Scientist: The target is a pyrimidine/purine nucleoside phosphorylase from Yersiniaceae, and the site lies mostly on its beta strands.

The target sequence: MLKVNEYFAGKVKSIGFDSSSIGLTSVGVMEEGEYTFSSAQPEEMTVITGALKVLLPGAPDWQVFMPSEKFFVPGHSEFNLLYAVI

The starting nanobody: DVQLVESGGGLVQPGGSLRLSCAYSGSDFDVLSVDWYRQAPGKERELVAGIRFDMFGFADSTNYADSVKGRFTISRDSAKNTVYLQMNSLKPEDTAVYYCNARVSVRGSAEDYWGQGTQVTVSS

This is the structural model for those sequences.
């Protein structure tokens, strides 16, 4: 049960699926750039490659996340991010 | 470059139903959320219902003003680029111009767009 999403004129693509070990999840790829995303449900994000500079809801400033680092996005919110390949 | 068009308003008797539509169109944007507002004569514009689009494969989230909870339902059909407001059990106090507001992502930034409004009149 794979769900394919495409955003920002193809610059962001994701595949959602239901994992027996971790539940509903998705894997995404994106081109370098700035994005604003909308999140309805709470989720945990893990950086696989590159670096994300993220402005989380309610945060006073941007935070940088490197590969293997994680961050939490609350539901019913939007957040900004900048993706760069390091 | 983003346009919103509301439709589906009209005159209806108390207890009746209407379905409002907010169709969005344009290029190079993605919708983050859509809210329905209403404004009655002599009153301030108030939030009625909202839908937050989930971009990560999960369910959308919705919210409602207390005065419409249980009677109104907001939903979307992304294949049609449209958000709906199903209004049931309508009351005279629901009489207003209804506006949709879409918050969209354009070139990494969020921007708000408004429709022209559609009149809903609930009267015997």
């Amino acid at each position: 049960m794979l769900k394919v999403n495409e955003y920002f004129a193809g610059k962001v693509k994701s595949i959602g699926f239901d994992s027996s070990s971790i539940g509903l999840t998705s894997v995404g790829v994106m081109e370098e750039g700035e994005y604003t995303f909308s999140s309805a449900q709470p989720e945990e994000m893990t950086v696989i490659t590159g670096a994300l500079k993220v402005l989380l809801p309610g945060a006073p400033d941007w935070q940088v996340f490197m590969p293997s680092e994680k961050f939490f996005v609350p539901g019913h919110s939007e957040f900004n991010l900048l993706y760069a390949v390091i | 470059d983003v346009q919103l068009v509301e439709s589906g308003g009209g005159l209806v008797q108390p207890g009746g139903s209407l379905r409002l539509s907010c169709a969005y169109s344009g290029s190079d944007f993605d919708v983050l959320s859509v809210d329905w507002y209403r404004q009655a004569p002599g009153k301030e514009r108030e939030l009625v219902a909202g839908i937050r689009f989930d971009m990560f494969g999960f369910a959308d989230s919705t919210n409602y003003a207390d005065s419409v909870k249980g009677r109104f339902t907001i939903s979307r059909d992304s294949a049609k680029n449209t958000v709906y407001l199903q209004m049931n059990s309508l009351k005279p106090e629901d009489t207003a111009v209804y506006y949709c507001n879409a918050r969209v992502s354009v070139r990494g930034s969020a921007e708000d767009y408004w429709g022209q409004g559609t009149q809903v009149t609930v009267s015997s």

Colleague: The structures and outcomes here are computed, so they are plausible but untested by experiment. Numbering runs sequentially along each chain, not by an antibody scheme, and all mutations are in the binder.

Scientist: What does Arg52Phe + Met55Tyr + Arg103Trp do?

Colleague: It ranks worse than the start. Both arginines, in CDR2 and CDR3, form salt bridges with target Glu78 that neutral rings cannot replace, which probably explains the loss. Tyr55 keeps much of methionine's packing.

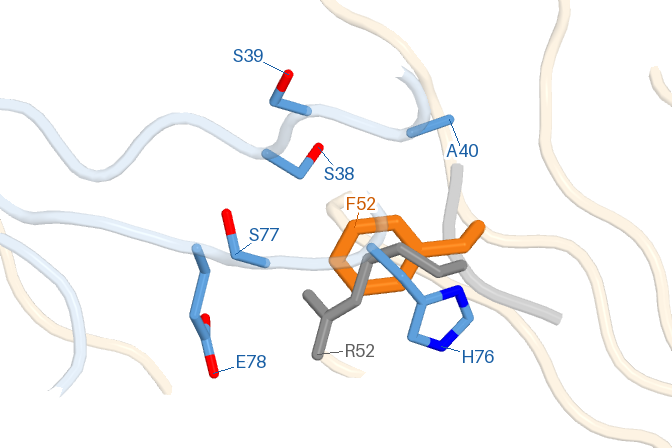
Arg52Phe near target Ser38, His76 and Glu78, with the old side chain gray, the new one orange and target residues blue. Throughout, dashed lines are the polar contacts of just the one model drawn; the text counts only contacts that most of the models share.

Scientist: And Phe53Ile + Asp54Gly + Gly108Ile?

Colleague: That is a predicted loss. Ile108 reaches target Glu34, but CDR2 gives up hydrogen bonds from position 53 to target Ser38 and from Asp54 to the target backbone at Ala40 and Gln41.

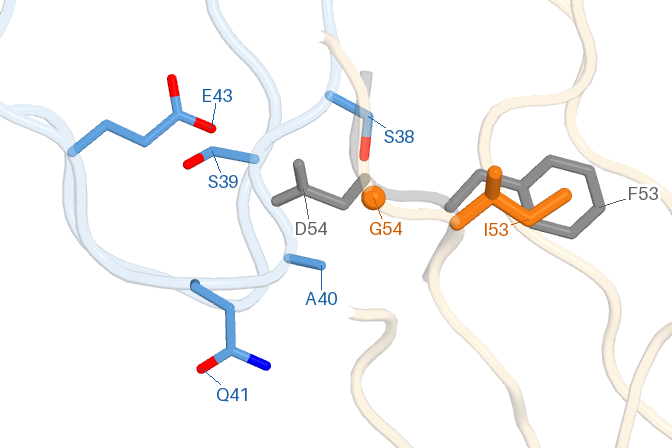
Asp54Gly and Phe53Ile beside target Ser38, Ala40 and Gln41.

Scientist: How about Asp28Tyr + Leu32Arg + Arg52Gln?

Colleague: The mutant ranks far lower, with no reliable placement on the target. Losing CDR1 Leu32's packing along target Thr36 to Ser38, or Arg52's salt bridge, could be responsible.

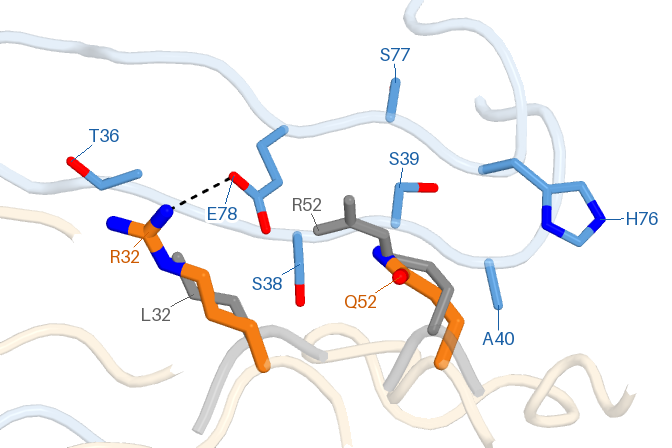
Arg52Gln and Leu32Arg near target Thr36, Ser38 and Glu78.

Scientist: What about Asp30Glu + Phe53Tyr + Gly57Glu?

Colleague: It ranks better and becomes the current lead. In CDR2, Gly57 only grazes target Asn5, whereas glutamate's longer reach and carboxylate allow hydrogen bonds to target Asn5, Tyr7 and Ser14. The other two positions keep their contacts, though no mutation is isolated here.

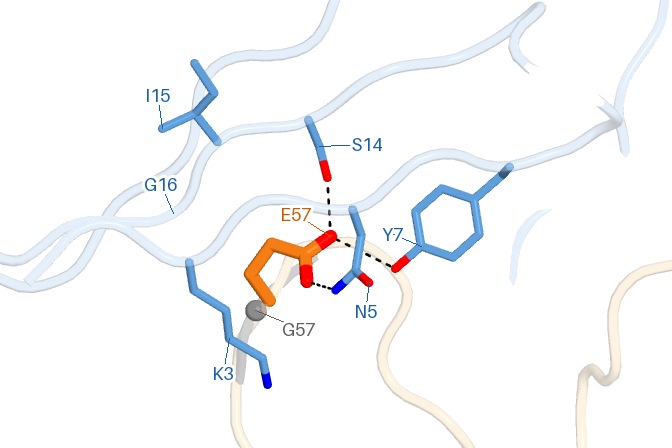
Gly57Glu among target Asn5, Tyr7 and Ser14.

Scientist: On that lead, what does Leu32Val + Phe56Tyr + Ser105Asp do?

Colleague: It brings a large predicted loss and an uncertain pose. CDR2's Phe56 sits against target Phe37, Met45 and Phe79, a greasy patch where a hydroxyl may be unwelcome. Shortening Leu32 or putting a charge near target Phe8 could also hurt.

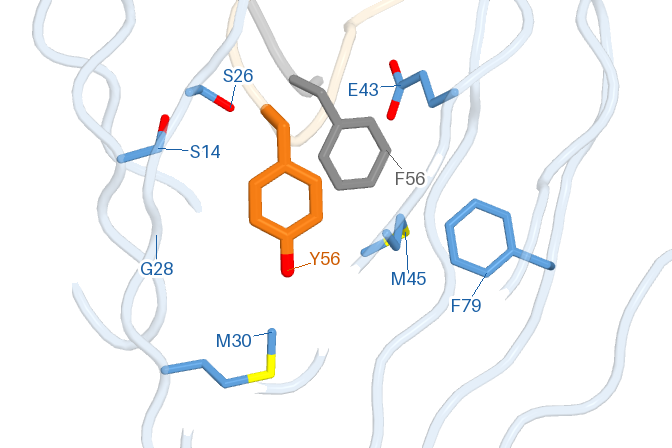
Phe56Tyr with target Glu43, Met45 and Phe79.

Scientist: And Glu57Gly + Arg103Trp + Ser105Thr?

Colleague: This ranks far worse. Glu57's hydrogen bonds and Arg103's salt bridge vanish, and tryptophan finds no lasting contact. Thr105 keeps serine's packing but not its bond to the backbone of target Thr36.

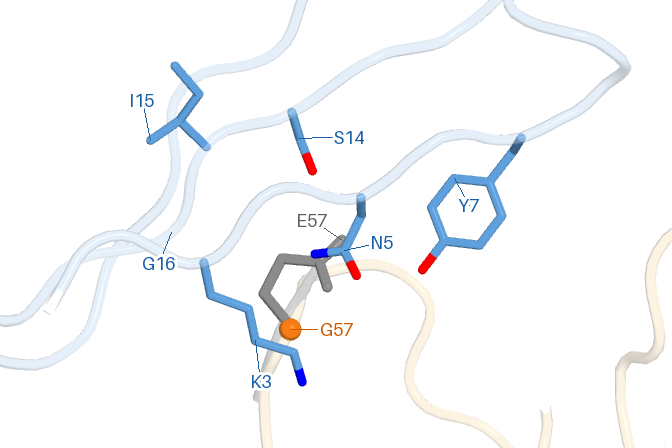
Glu57Gly near target Asn5, Tyr7 and Ser14.

Scientist: How does Leu32Thr + Arg52Lys fare?

Colleague: It ranks much lower. Lysine keeps the charge yet loses the bonds to target Ser38 and Glu78, suggesting that arginine's broad, forked tip matters. Thr32 hydrogen-bonds to that glutamate but no longer lies against target Thr36 and Phe37.

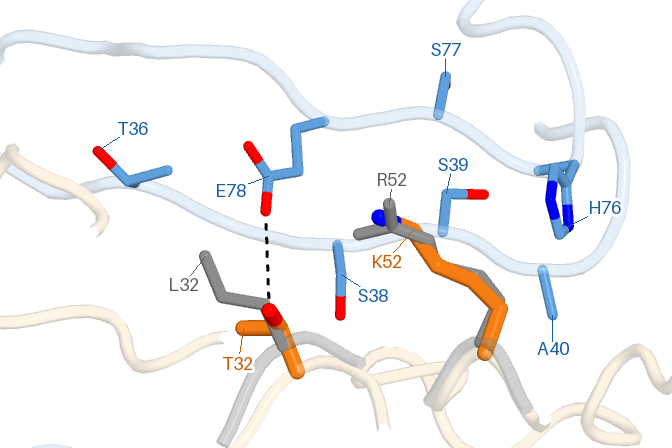
Arg52Lys and Leu32Thr around target Ser38, His76 and Glu78.

Scientist: What happens with Ser105Thr + Gly108Ile?

Colleague: A predicted gain makes this the current lead. In CDR3, Ile108 adds packing against target Glu34 and a backbone hydrogen bond to target Asn80. Thr105 bonds to target Thr36, and binder Arg107 now pairs backbones with that residue, so the loop seems better seated along the strand.

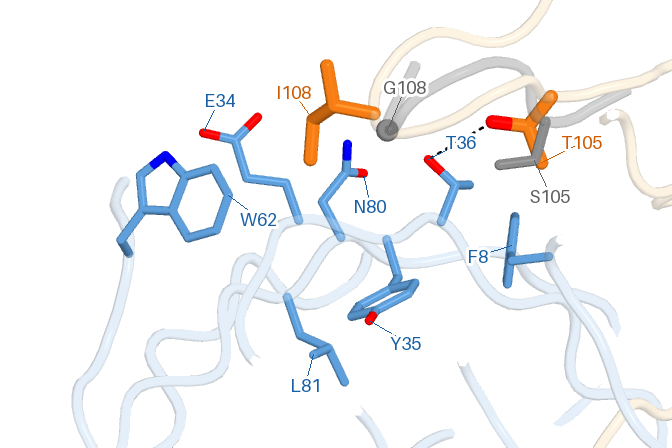
Gly108Ile and Ser105Thr beside target Phe8, Glu34, Thr36 and Asn80.

Scientist: And Phe29Ile + Ile108Leu + Ser109Phe?

Colleague: The mutant ranks higher and takes over as the current lead. Leu108, branching farther from the backbone, reaches the target's hydrophobic Trp62 and Leu82. Where serine hardly made contact, Phe109 rests on target Asn80 and bonds through its backbone to target Thr36 and Asn80. Ile29 comes along without any steady contact.

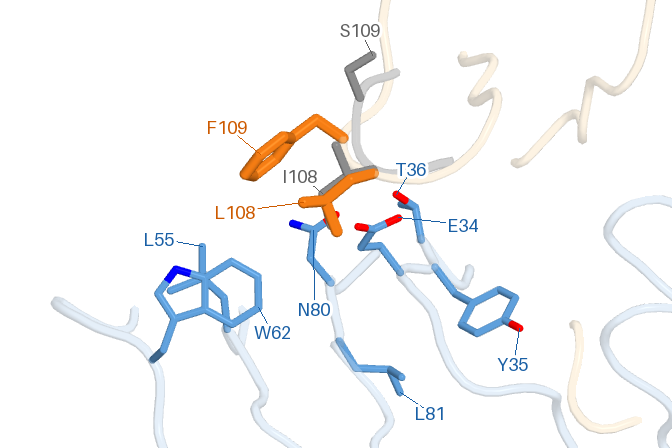
Ile108Leu and Ser109Phe by target Thr36, Trp62 and Asn80.

Scientist: What does Glu57Gly + Phe109Ser do?

Colleague: It ranks worse. These reversions remove the hydrogen bonds around target Asn5 and the contacts with target Asn80. Binder Leu32 and Arg52 also lose their bonds to target Ser38.

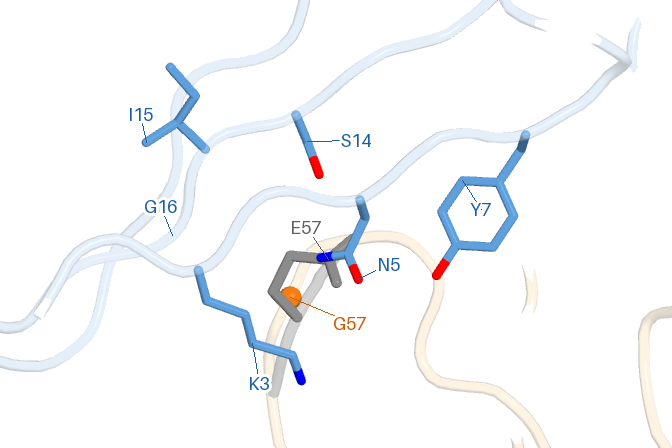
Glu57Gly with target Lys3, Asn5, Tyr7 and Ser14.

Scientist: How about Glu57Gln + Ala59Thr + Arg103Ser?

Colleague: The predicted loss is large. Neutral Gln57 leaves glutamate's partners for target Gln41, Pro42 and Glu43, and position 59 loses its backbone bond to target Gln41. Ser103 offers target Glu78 a hydrogen bond instead of a salt bridge. Charge may matter at both 57 and 103.

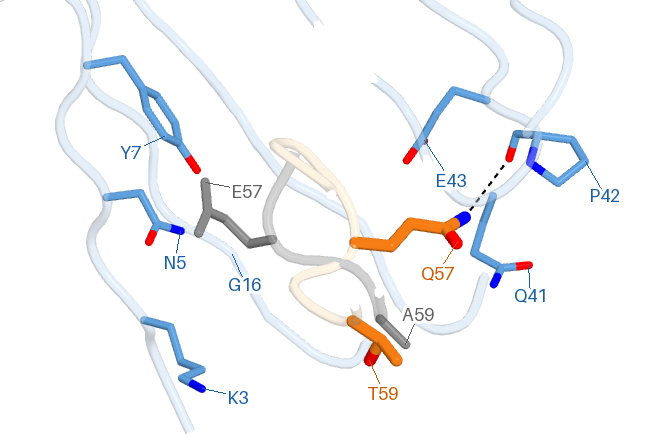
Glu57Gln and Ala59Thr with target Asn5, Tyr7, Gln41 and Glu43.

Scientist: And Leu32Phe + Phe56Leu + Leu108Ser?

Colleague: That ranks far lower, and its pose is too uncertain to read new contacts. It alters three hydrophobic residues that pack against the target, enlarging one and shrinking two.

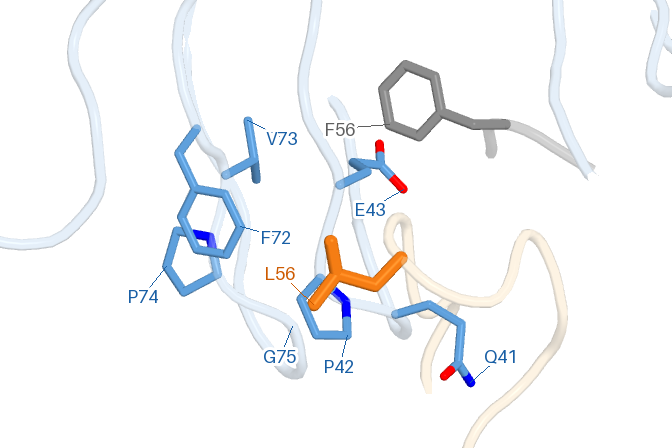
Phe56Leu, overlaid on the earlier design's pose, near target Gln41, Glu43 and Phe72.

Scientist: What comes of Met55Ile + Phe56Tyr + Glu57Tyr?

Colleague: It ranks much worse, without a dependable pose. Met55 lies against target Tyr7, Phe8 and Phe37, where branched isoleucine may fit poorly. The tyrosines add a hydroxyl at the greasy patch and remove Glu57's carboxylate.

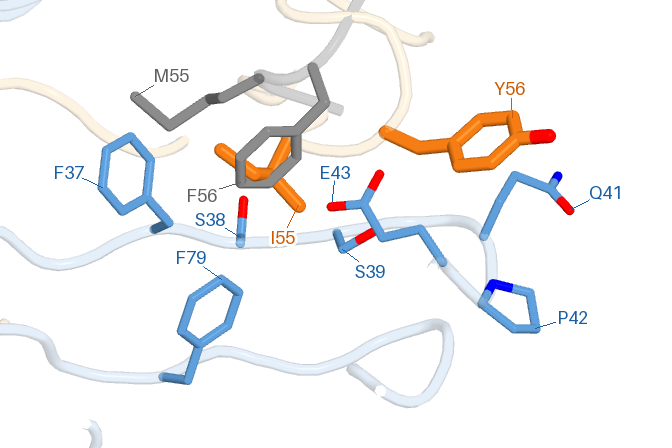
Phe56Tyr and Met55Ile near target Phe37, Ser38 and Phe79.

Scientist: How does Leu32Asp + Phe109Thr do?

Colleague: It gives a large predicted loss and no clear placement. Leu32 touches target Glu78 in the current lead, so aspartate might be repelled. Threonine also lacks the ring that covers target Asn80.

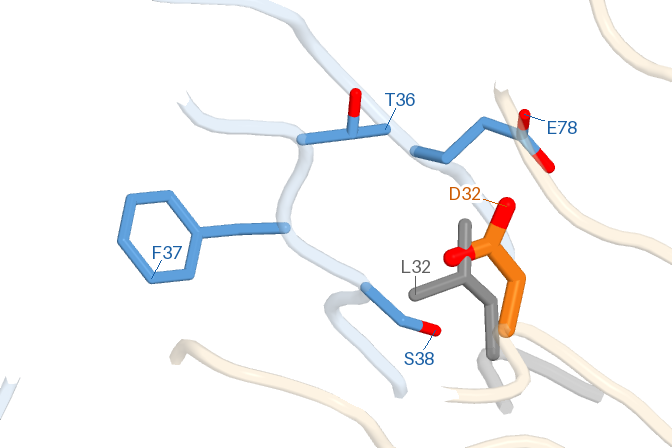
Leu32Asp, overlaid on the earlier design's pose, beside target Thr36, Ser38 and Glu78.

Scientist: And Met55Ala + Phe56Arg + Arg107Val?

Colleague: This mutant ranks far worse, with its position unresolved. Alanine removes most of Met55's packing surface, and arginine brings charge to a largely nonpolar patch. Arg107 contacts the target through its backbone, so the contacts say little about valine.

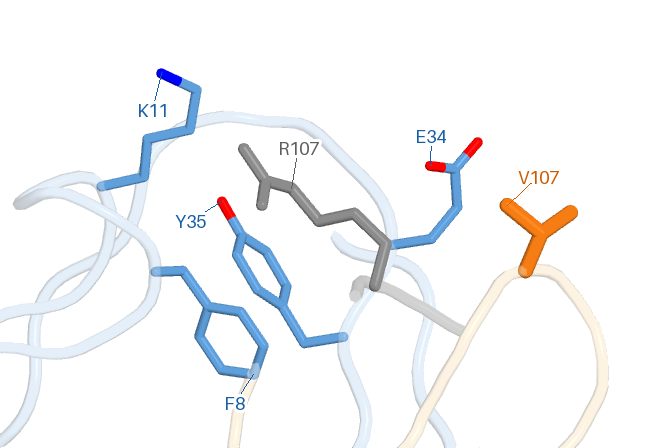
Arg107Val, overlaid on the earlier design's pose, near target Phe8, Glu34 and Tyr35.

Scientist: What about Phe58Tyr + Arg103Val + Arg107Pro?

Colleague: It ranks much lower and has no trustworthy pose. Valine cannot form Arg103's salt bridge, and proline, lacking a backbone NH, may disrupt pairing with target Thr36. Phe58 lies against target Leu24, Thr25, Gln41 and Glu43, but the added hydroxyl's effect is unclear.

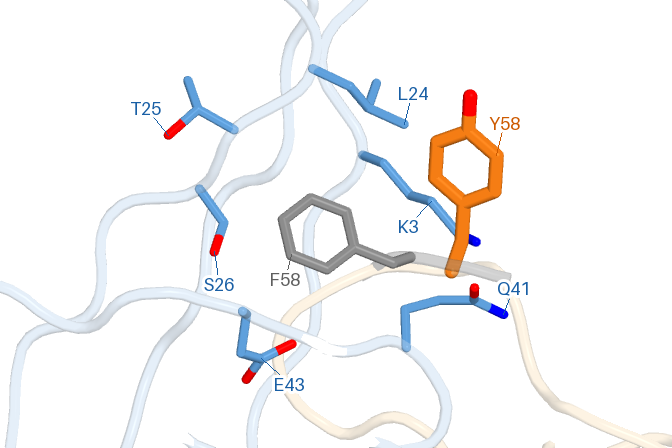
Phe58Tyr, overlaid on the earlier design's pose, by target Leu24, Thr25, Gln41 and Glu43.

Scientist: Which design is best overall?

Colleague: The one carrying Phe29Ile + Asp30Glu + Phe53Tyr + Gly57Glu + Ser105Thr + Gly108Leu + Ser109Phe. It ranks far better than the start, with a confidently predicted interface.

Its sequence: DVQLVESGGGLVQPGGSLRLSCAYSGSDIEVLSVDWYRQAPGKERELVAGIRYDMFEFADSTNYADSVKGRFTISRDSAKNTVYLQMNSLKPEDTAVYYCNARVTVRLFAEDYWGQGTQVTVSS

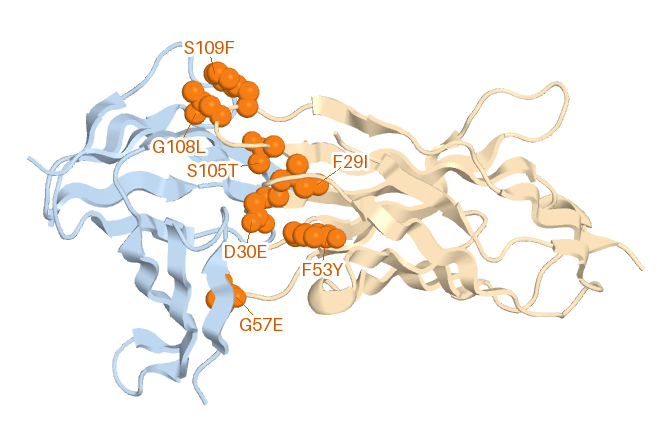
The final complex, with the target pale blue, the binder pale orange and side chains that differ from the start as orange spheres.

Scientist: So what does this target want from a binder?

Colleague: The predictions favor a hydrophobic center, with binder Met55 and Phe56 against the target's aromatic residues and Leu32 along the strand carrying target Thr36 and Ser38. Around it, they favor arginines at 52 and 103 for target Glu78, and glutamate at 57 for target Asn5, Tyr7 and Ser14. In CDR3 they favor backbone bonds to target Thr36, with bulky nonpolar side chains at 108 and 109 covering target Trp62, Asn80 and Leu82.

Because the mutations come in groups, each preference is an inference. With that caution, avoid polar or resized residues at 32, anything smaller or more polar at 56, proline at 107, and losing the charges at 52, 57 and 103.